Our target is the Gp6-like head-tail connector protein from Rarobacter faecitabidus.

The target's sequence: MAWTPPDPDERFVTLKDFADYLKVAAWADDASNGPALDEALNSAISWCEGAVGPLGVDEVTYRVEPRGSSLLLPAFDLQEVVSVVSPSGVEVTPTSVRLAAAIVTLSSVEAGAYAVTVRPRVLPADSMRLAIKLVGSQLFTPRRGAGKQAGAITPVADTSGKTGFAIPNRAAEIVAPYLLPTI

The starting minibinder: SFRIKRLLKKAKRKMRKEYGDKGEKFVEKNKEKFEMFLEVFADEGGYSDDEIVDLAIDSVLNR

Every structure and every change in binding we discuss is a computed prediction, unconfirmed by measurement.

We begin with F26I and L55H. The binder's F26, in helix 2, rests on target P181, T182 and I183, while its L55, in helix 3, lies against target R67. Relative to the starting design, our running best, the pair is predicted to disfavor complex formation. The variant has no reliable pose. Isoleucine may cover less surface than the ring, but either substitution could be responsible.

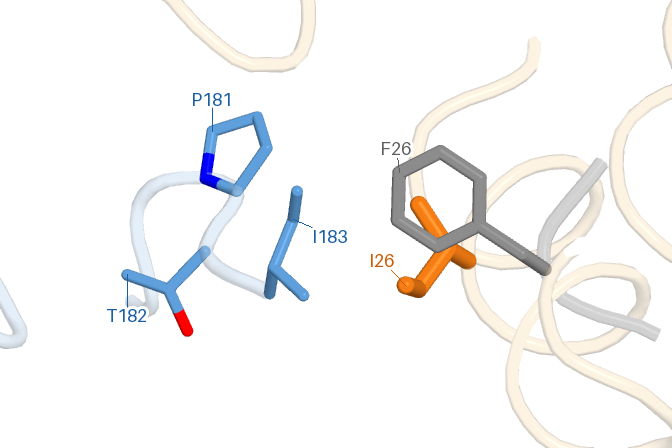
F26I beside target P181, T182 and I183, with the old side chain gray, the new one orange and target residues blue. These views use one predicted model apiece and draw its polar contacts as dashes; the text counts only contacts that most of the models share.

Next come Y19M and D58W. Y19, in the binder's first helix, leans on target I183, and D58, in its third, forms a salt bridge with target R67. Predicted binding is weaker than that of the running best. No clear placement emerges. An aromatic contact and a charge pair go together, so we cannot separate their costs.

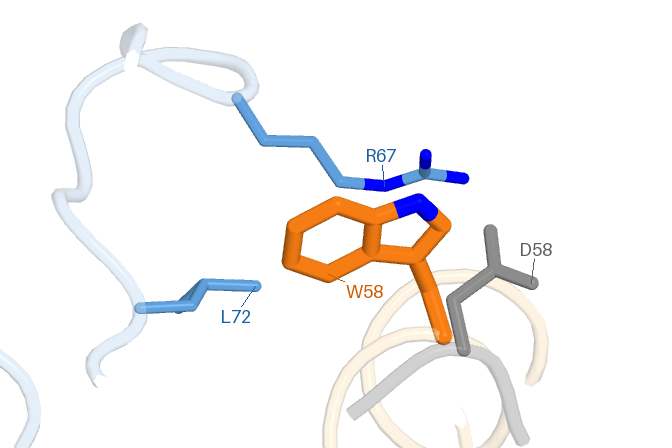
D58W with target R67 and L72.

Now take V40T. The binder's V40 sits in helix 2, against R98 and I103 on the target's strands. In the prediction, this variant underperforms the running best. Its position is uncertain, but threonine has nearly valine's shape, which suggests that a hydroxyl is unwelcome beside the nonpolar I103.

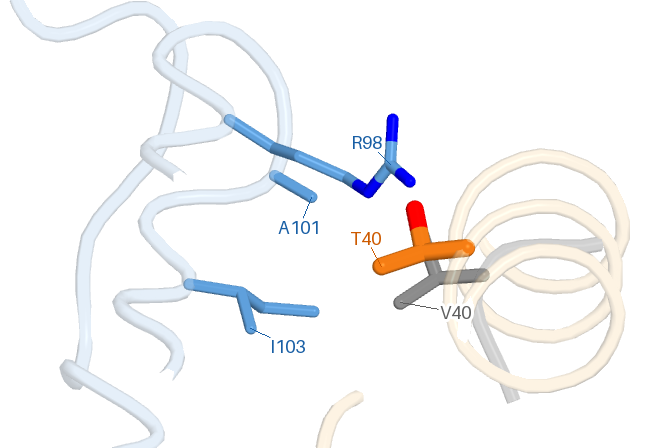
V40T with target R98, A101 and I103.

We return to the binder's F26, on target residues 181 to 183, with F26W alone. Introducing it lowers the predicted affinity. With no dependable pose, we can only infer that this patch needs a particular fit, which a larger ring fails to provide.

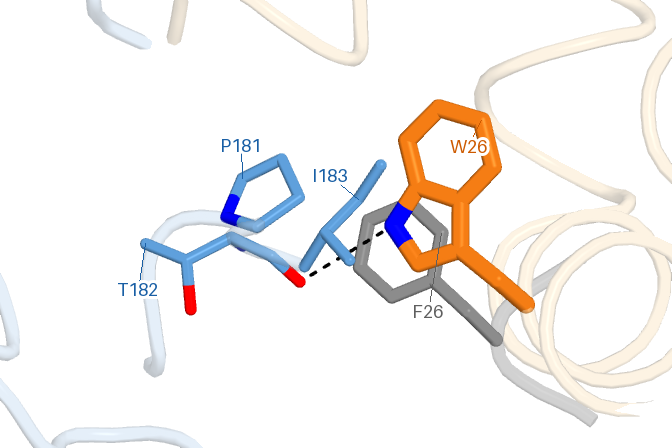
F26W with target P181, T182 and I183.

The following step pairs F26D, on that same patch, with E44H in helix 2, where the binder's glutamate hydrogen-bonds to target T105. These substitutions seem to disfavor the modelled complex. The new contacts are unresolved. A charge against proline and isoleucine is plausibly costly, though the histidine may contribute too.

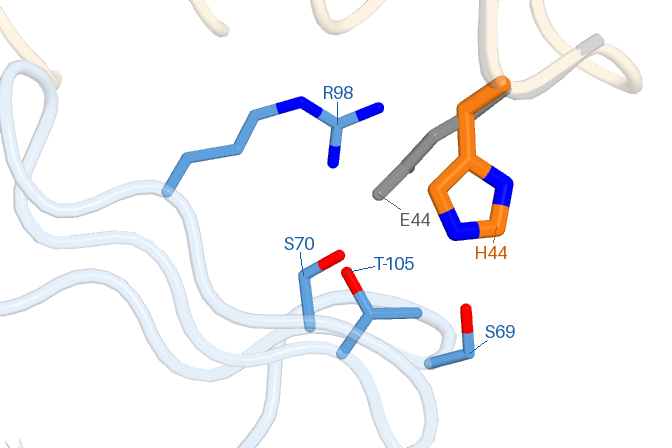
E44H, laid onto the earlier design's pose, with target S69, S70, R98 and T105.

With L55F, we change only the binder leucine that meets target R67. Computed binding is weaker than for the running best. The variant finds no convincing pose. Aromatic rings can stack on arginine, but here a rigid ring may be harder to accommodate than an aliphatic chain.

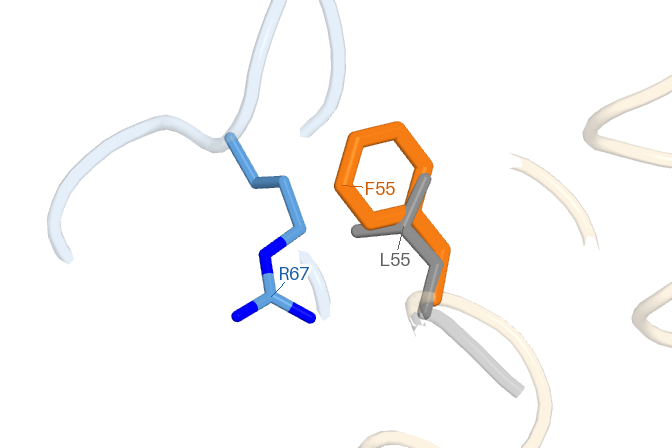
L55F next to target R67.

V40W revisits the binder valine lying against target R98 and I103. This design is predicted to fall behind the running best. Its placement is unclear, and crowding is a likely cause. Together with threonine, it suggests a site for something both small and nonpolar.

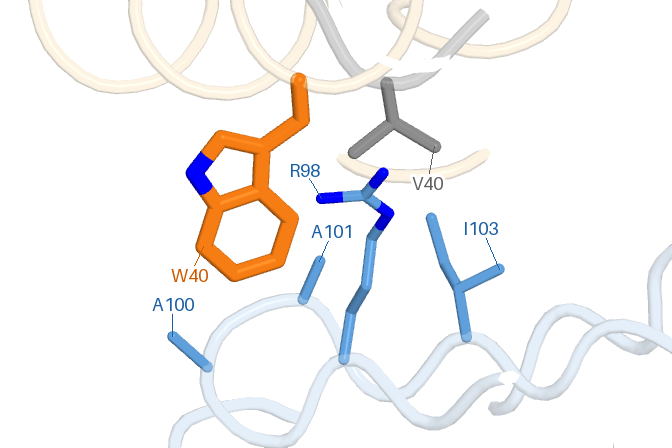
V40W with target R98, A100, A101 and I103.

Now consider K22Y and G23S, neighbors in binder helix 2. K22 rests on target I183, which G23 only grazes. Introducing both reduces the expected affinity. We have no trustworthy structure, so added bulk near the end of the target chain is only a possible explanation.

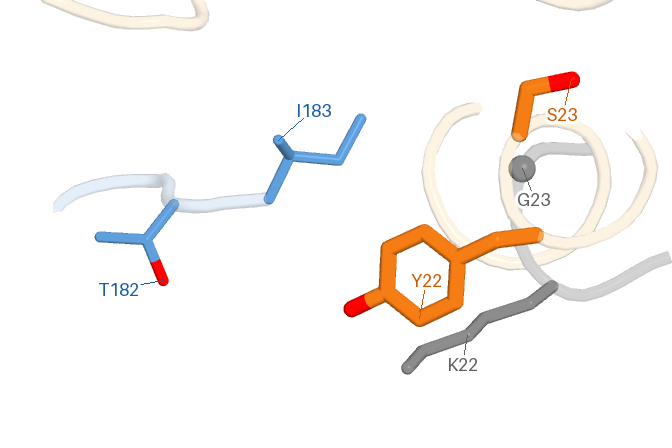
K22Y and G23S with target T182 and I183.

The next step combines F26W with N30S. Both original binder residues touch target P181, and F26 also covers T182 and I183. The combination is predicted to disfavor binding relative to the running best. Again the pose is unsettled. F26W already fell short alone, so we learn only that serine does not rescue it.

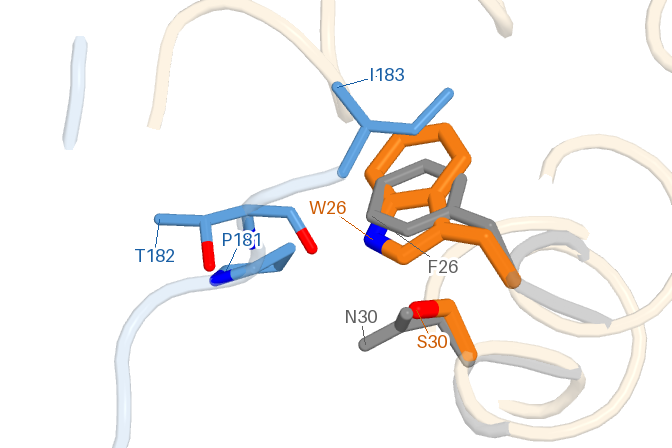
F26W and N30S, laid onto the earlier design's pose, with target P181, T182 and I183.

E44N shortens and neutralizes the binder side chain that hydrogen-bonds to target T105. Predicted binding is about on par with the running best. The asparagine bonds to target R98 instead, and binder V40 loses its contact with target I103. One polar contact apparently substitutes for another, and we keep E44.

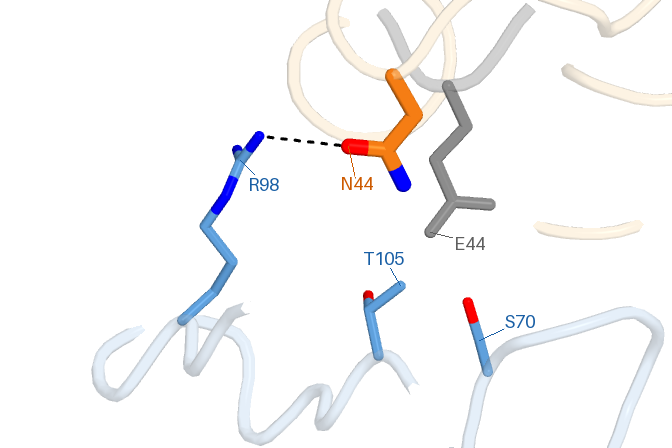
E44N with target S70, R98 and T105.

We now try K22Y with Y47F. Binder K22 lies on target I183, and Y47, in a binder loop, brushes target R67, G68 and S69. The pair underperforms the running best in the prediction, and no firm pose results. Both variants containing K22Y have lost ground, which casts suspicion on it, although it is never tested alone.

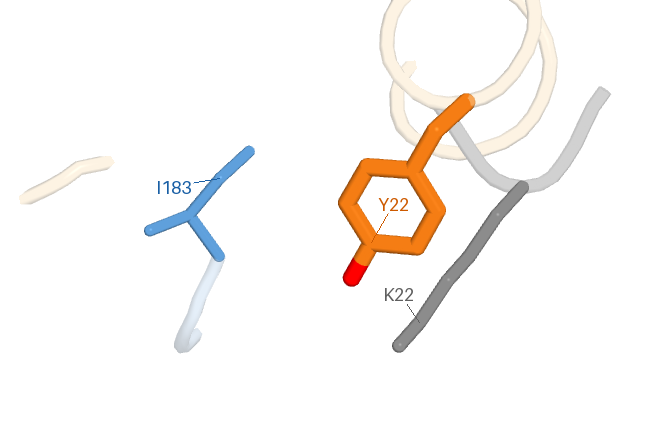
K22Y beside target I183.

Next is S59N, in binder helix 3, where the serine makes only slight contact with target L72. Introducing it greatly increases the predicted affinity, and this becomes the running best. The asparagine just skims target L72 and F76, too little to explain the gain. Elsewhere, binder E32 and K33 now meet target A100, and K33 forms a salt bridge with target D77. Meanwhile, binder V40, E44 and D58 lose their contact with target R98, hydrogen bond to T105 and salt bridge with R67, respectively. The substitution may work indirectly, by changing how the helices settle.

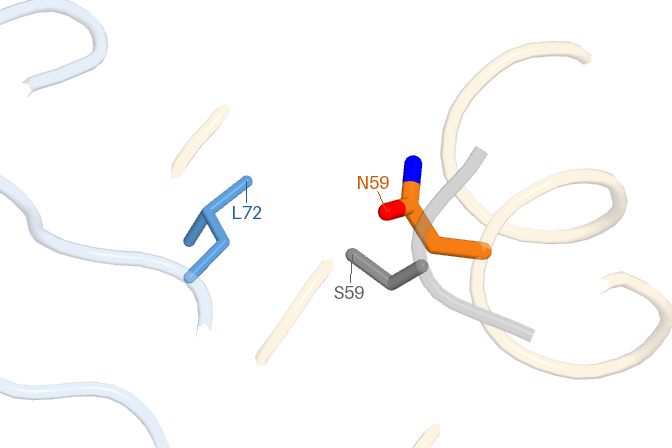
S59N near target L72.

On this background we make K33R. The binder lysine, in helix 2, lies against target F76, A100 and P181 and pairs with D77. Arginine is predicted to disfavor complex formation strongly, and the binder can no longer be placed with assurance. Since the charge is preserved, the likely problem is fitting a broad guanidinium group where a slender lysine sat.

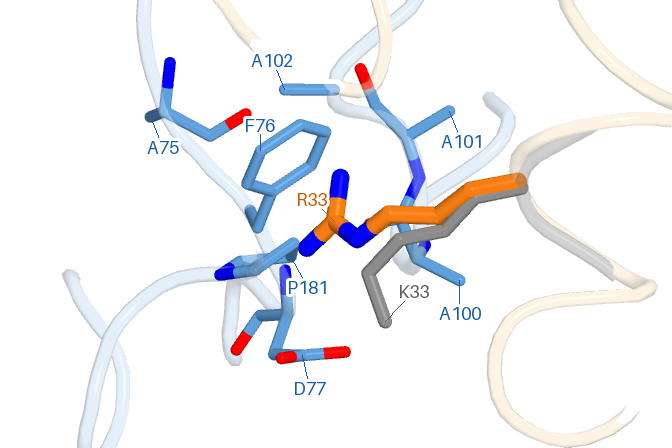
K33R, laid onto the earlier design's pose, with target A75, F76, D77, A100, A101, A102 and P181.

Then come F26L and V60I. Binder F26 still covers target residues 181 to 183, while V60, in helix 3, lightly touches target F76 and P181. Computed binding is far weaker than that of the running best, with no credible pose. Losing the ring would fit the earlier results at position 26, but this step alone cannot assign the cause.

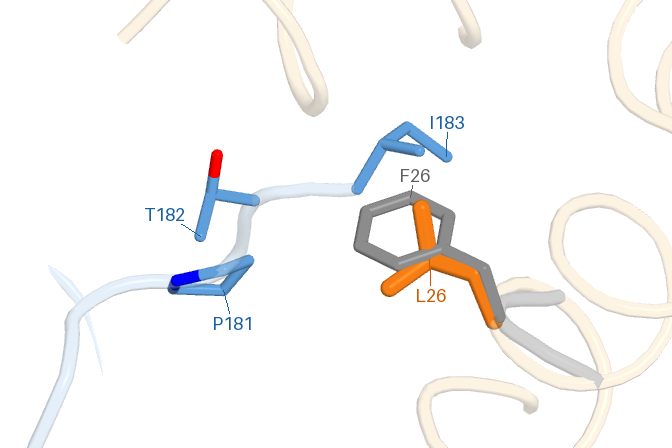
F26L, laid onto the earlier design's pose, with target P181, T182 and I183.

Now we combine L55M with V60I. In the running best, binder L55 only grazes target R67, as V60 does target F76 and P181. This pair is predicted to outperform it, and both substitutions are carried forward. The new side chains keep the same faint contacts, and binder F37 loses touch with target F76, so the contacts do not explain the gain. Neither substitution earns the credit alone, but V60I is evidently tolerable here, pointing to F26L as the previous step's problem.

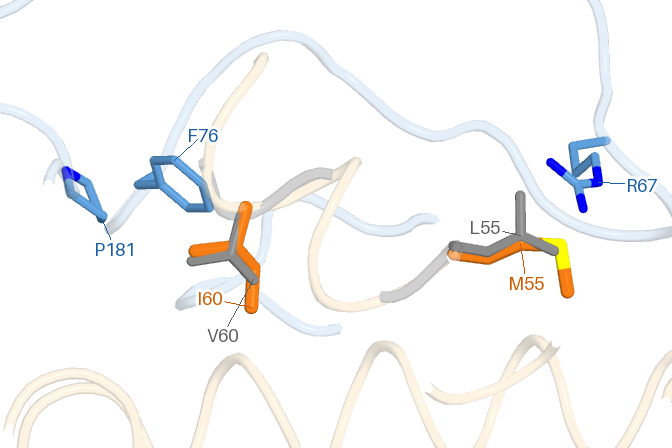
V60I and L55M with target R67, F76 and P181.

We turn to F37Y and L61F. F37, in binder helix 2, sits on target A101 and I103, and L61, in helix 3, just reaches target I183. Introducing the pair sharply lowers the predicted affinity. The pose is indeterminate. A hydroxyl on a nonpolar patch or extra bulk near I183 could each be the reason.

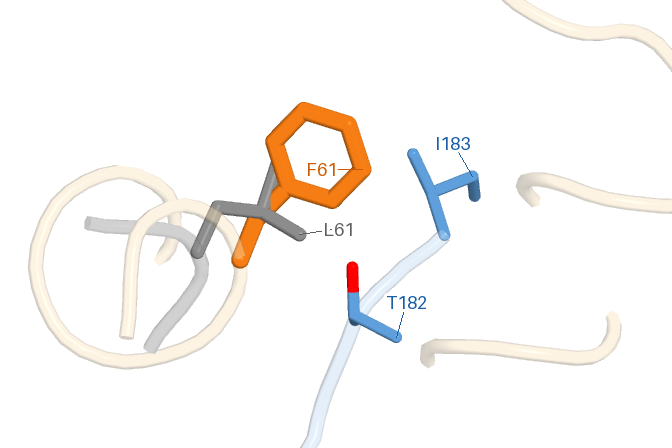
L61F, laid onto the earlier design's pose, with target T182 and I183.

Consider M55E with R63K. Binder M55 brushes target R67. R63, at the binder's tip, hydrogen-bonds to the backbone of target L73, A75 and A101 and lies against L73, P74 and F76. Relative to the running best, the pair seems to strongly disfavor the modelled complex. The pose changes, and neither new residue holds a consistent target contact. Lysine probably cannot reproduce arginine's spread of hydrogen bonds, though the glutamate may share the blame.

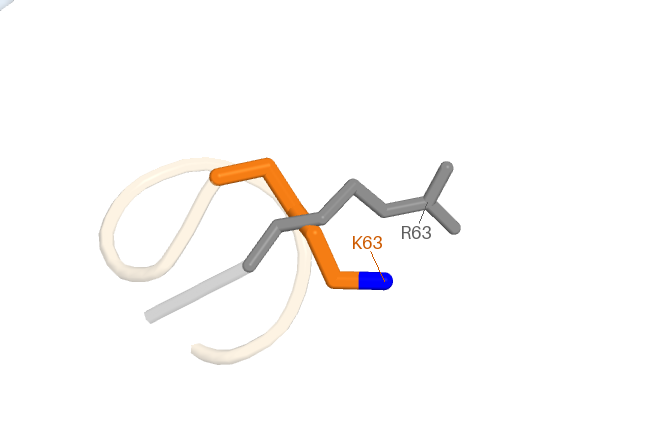
R63K, with the old binder laid onto the new pose and no target residue close enough to draw.

The best design overall carries L55M, S59N and V60I. It is predicted to bind far better than the start, with a confidently modelled interface.

Its sequence: SFRIKRLLKKAKRKMRKEYGDKGEKFVEKNKEKFEMFLEVFADEGGYSDDEIVDMAIDNILNR

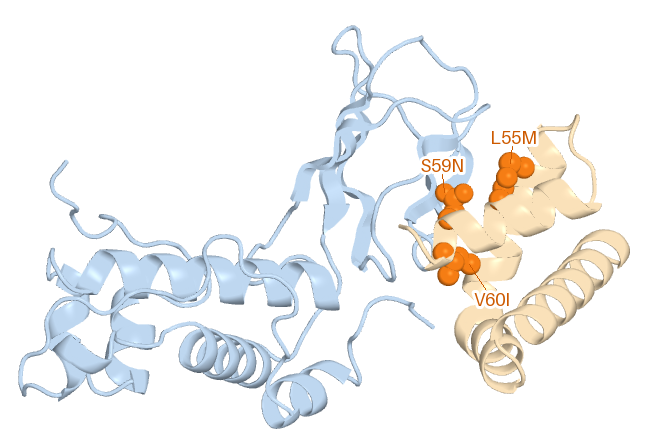
The whole final complex, with the target pale blue, the binder pale orange and side chains that differ from the start as orange spheres.

So what does this target want? The predictions favor an interface carried mainly by binder helix 2. They prefer phenylalanine at 26 on target P181 to I183, flanked by binder Y19 and N30, and a small nonpolar valine at 40 against target R98 and I103. At 33 they favor lysine, which lies along target F76 and pairs with D77. Binder M36, F37 and F41 add nonpolar contacts, notably with target A101, I103 and L72.

Among the polar contacts, binder E39 and E44 pair with target R98 and R67 in the final model, though asparagine served about as well at 44 in the starting design. Binder R63 grips the target's backbone and looks worth keeping. In helix 3, the predictions favor asparagine at 59, and methionine at 55 together with isoleucine at 60, although all three have little direct contact with the target.

They argue against larger rings at binder positions 26, 40 and 55, a hydroxyl at 40 and arginine at 33. Where a side chain already fits this target closely, even a conservative substitution can carry a large predicted cost.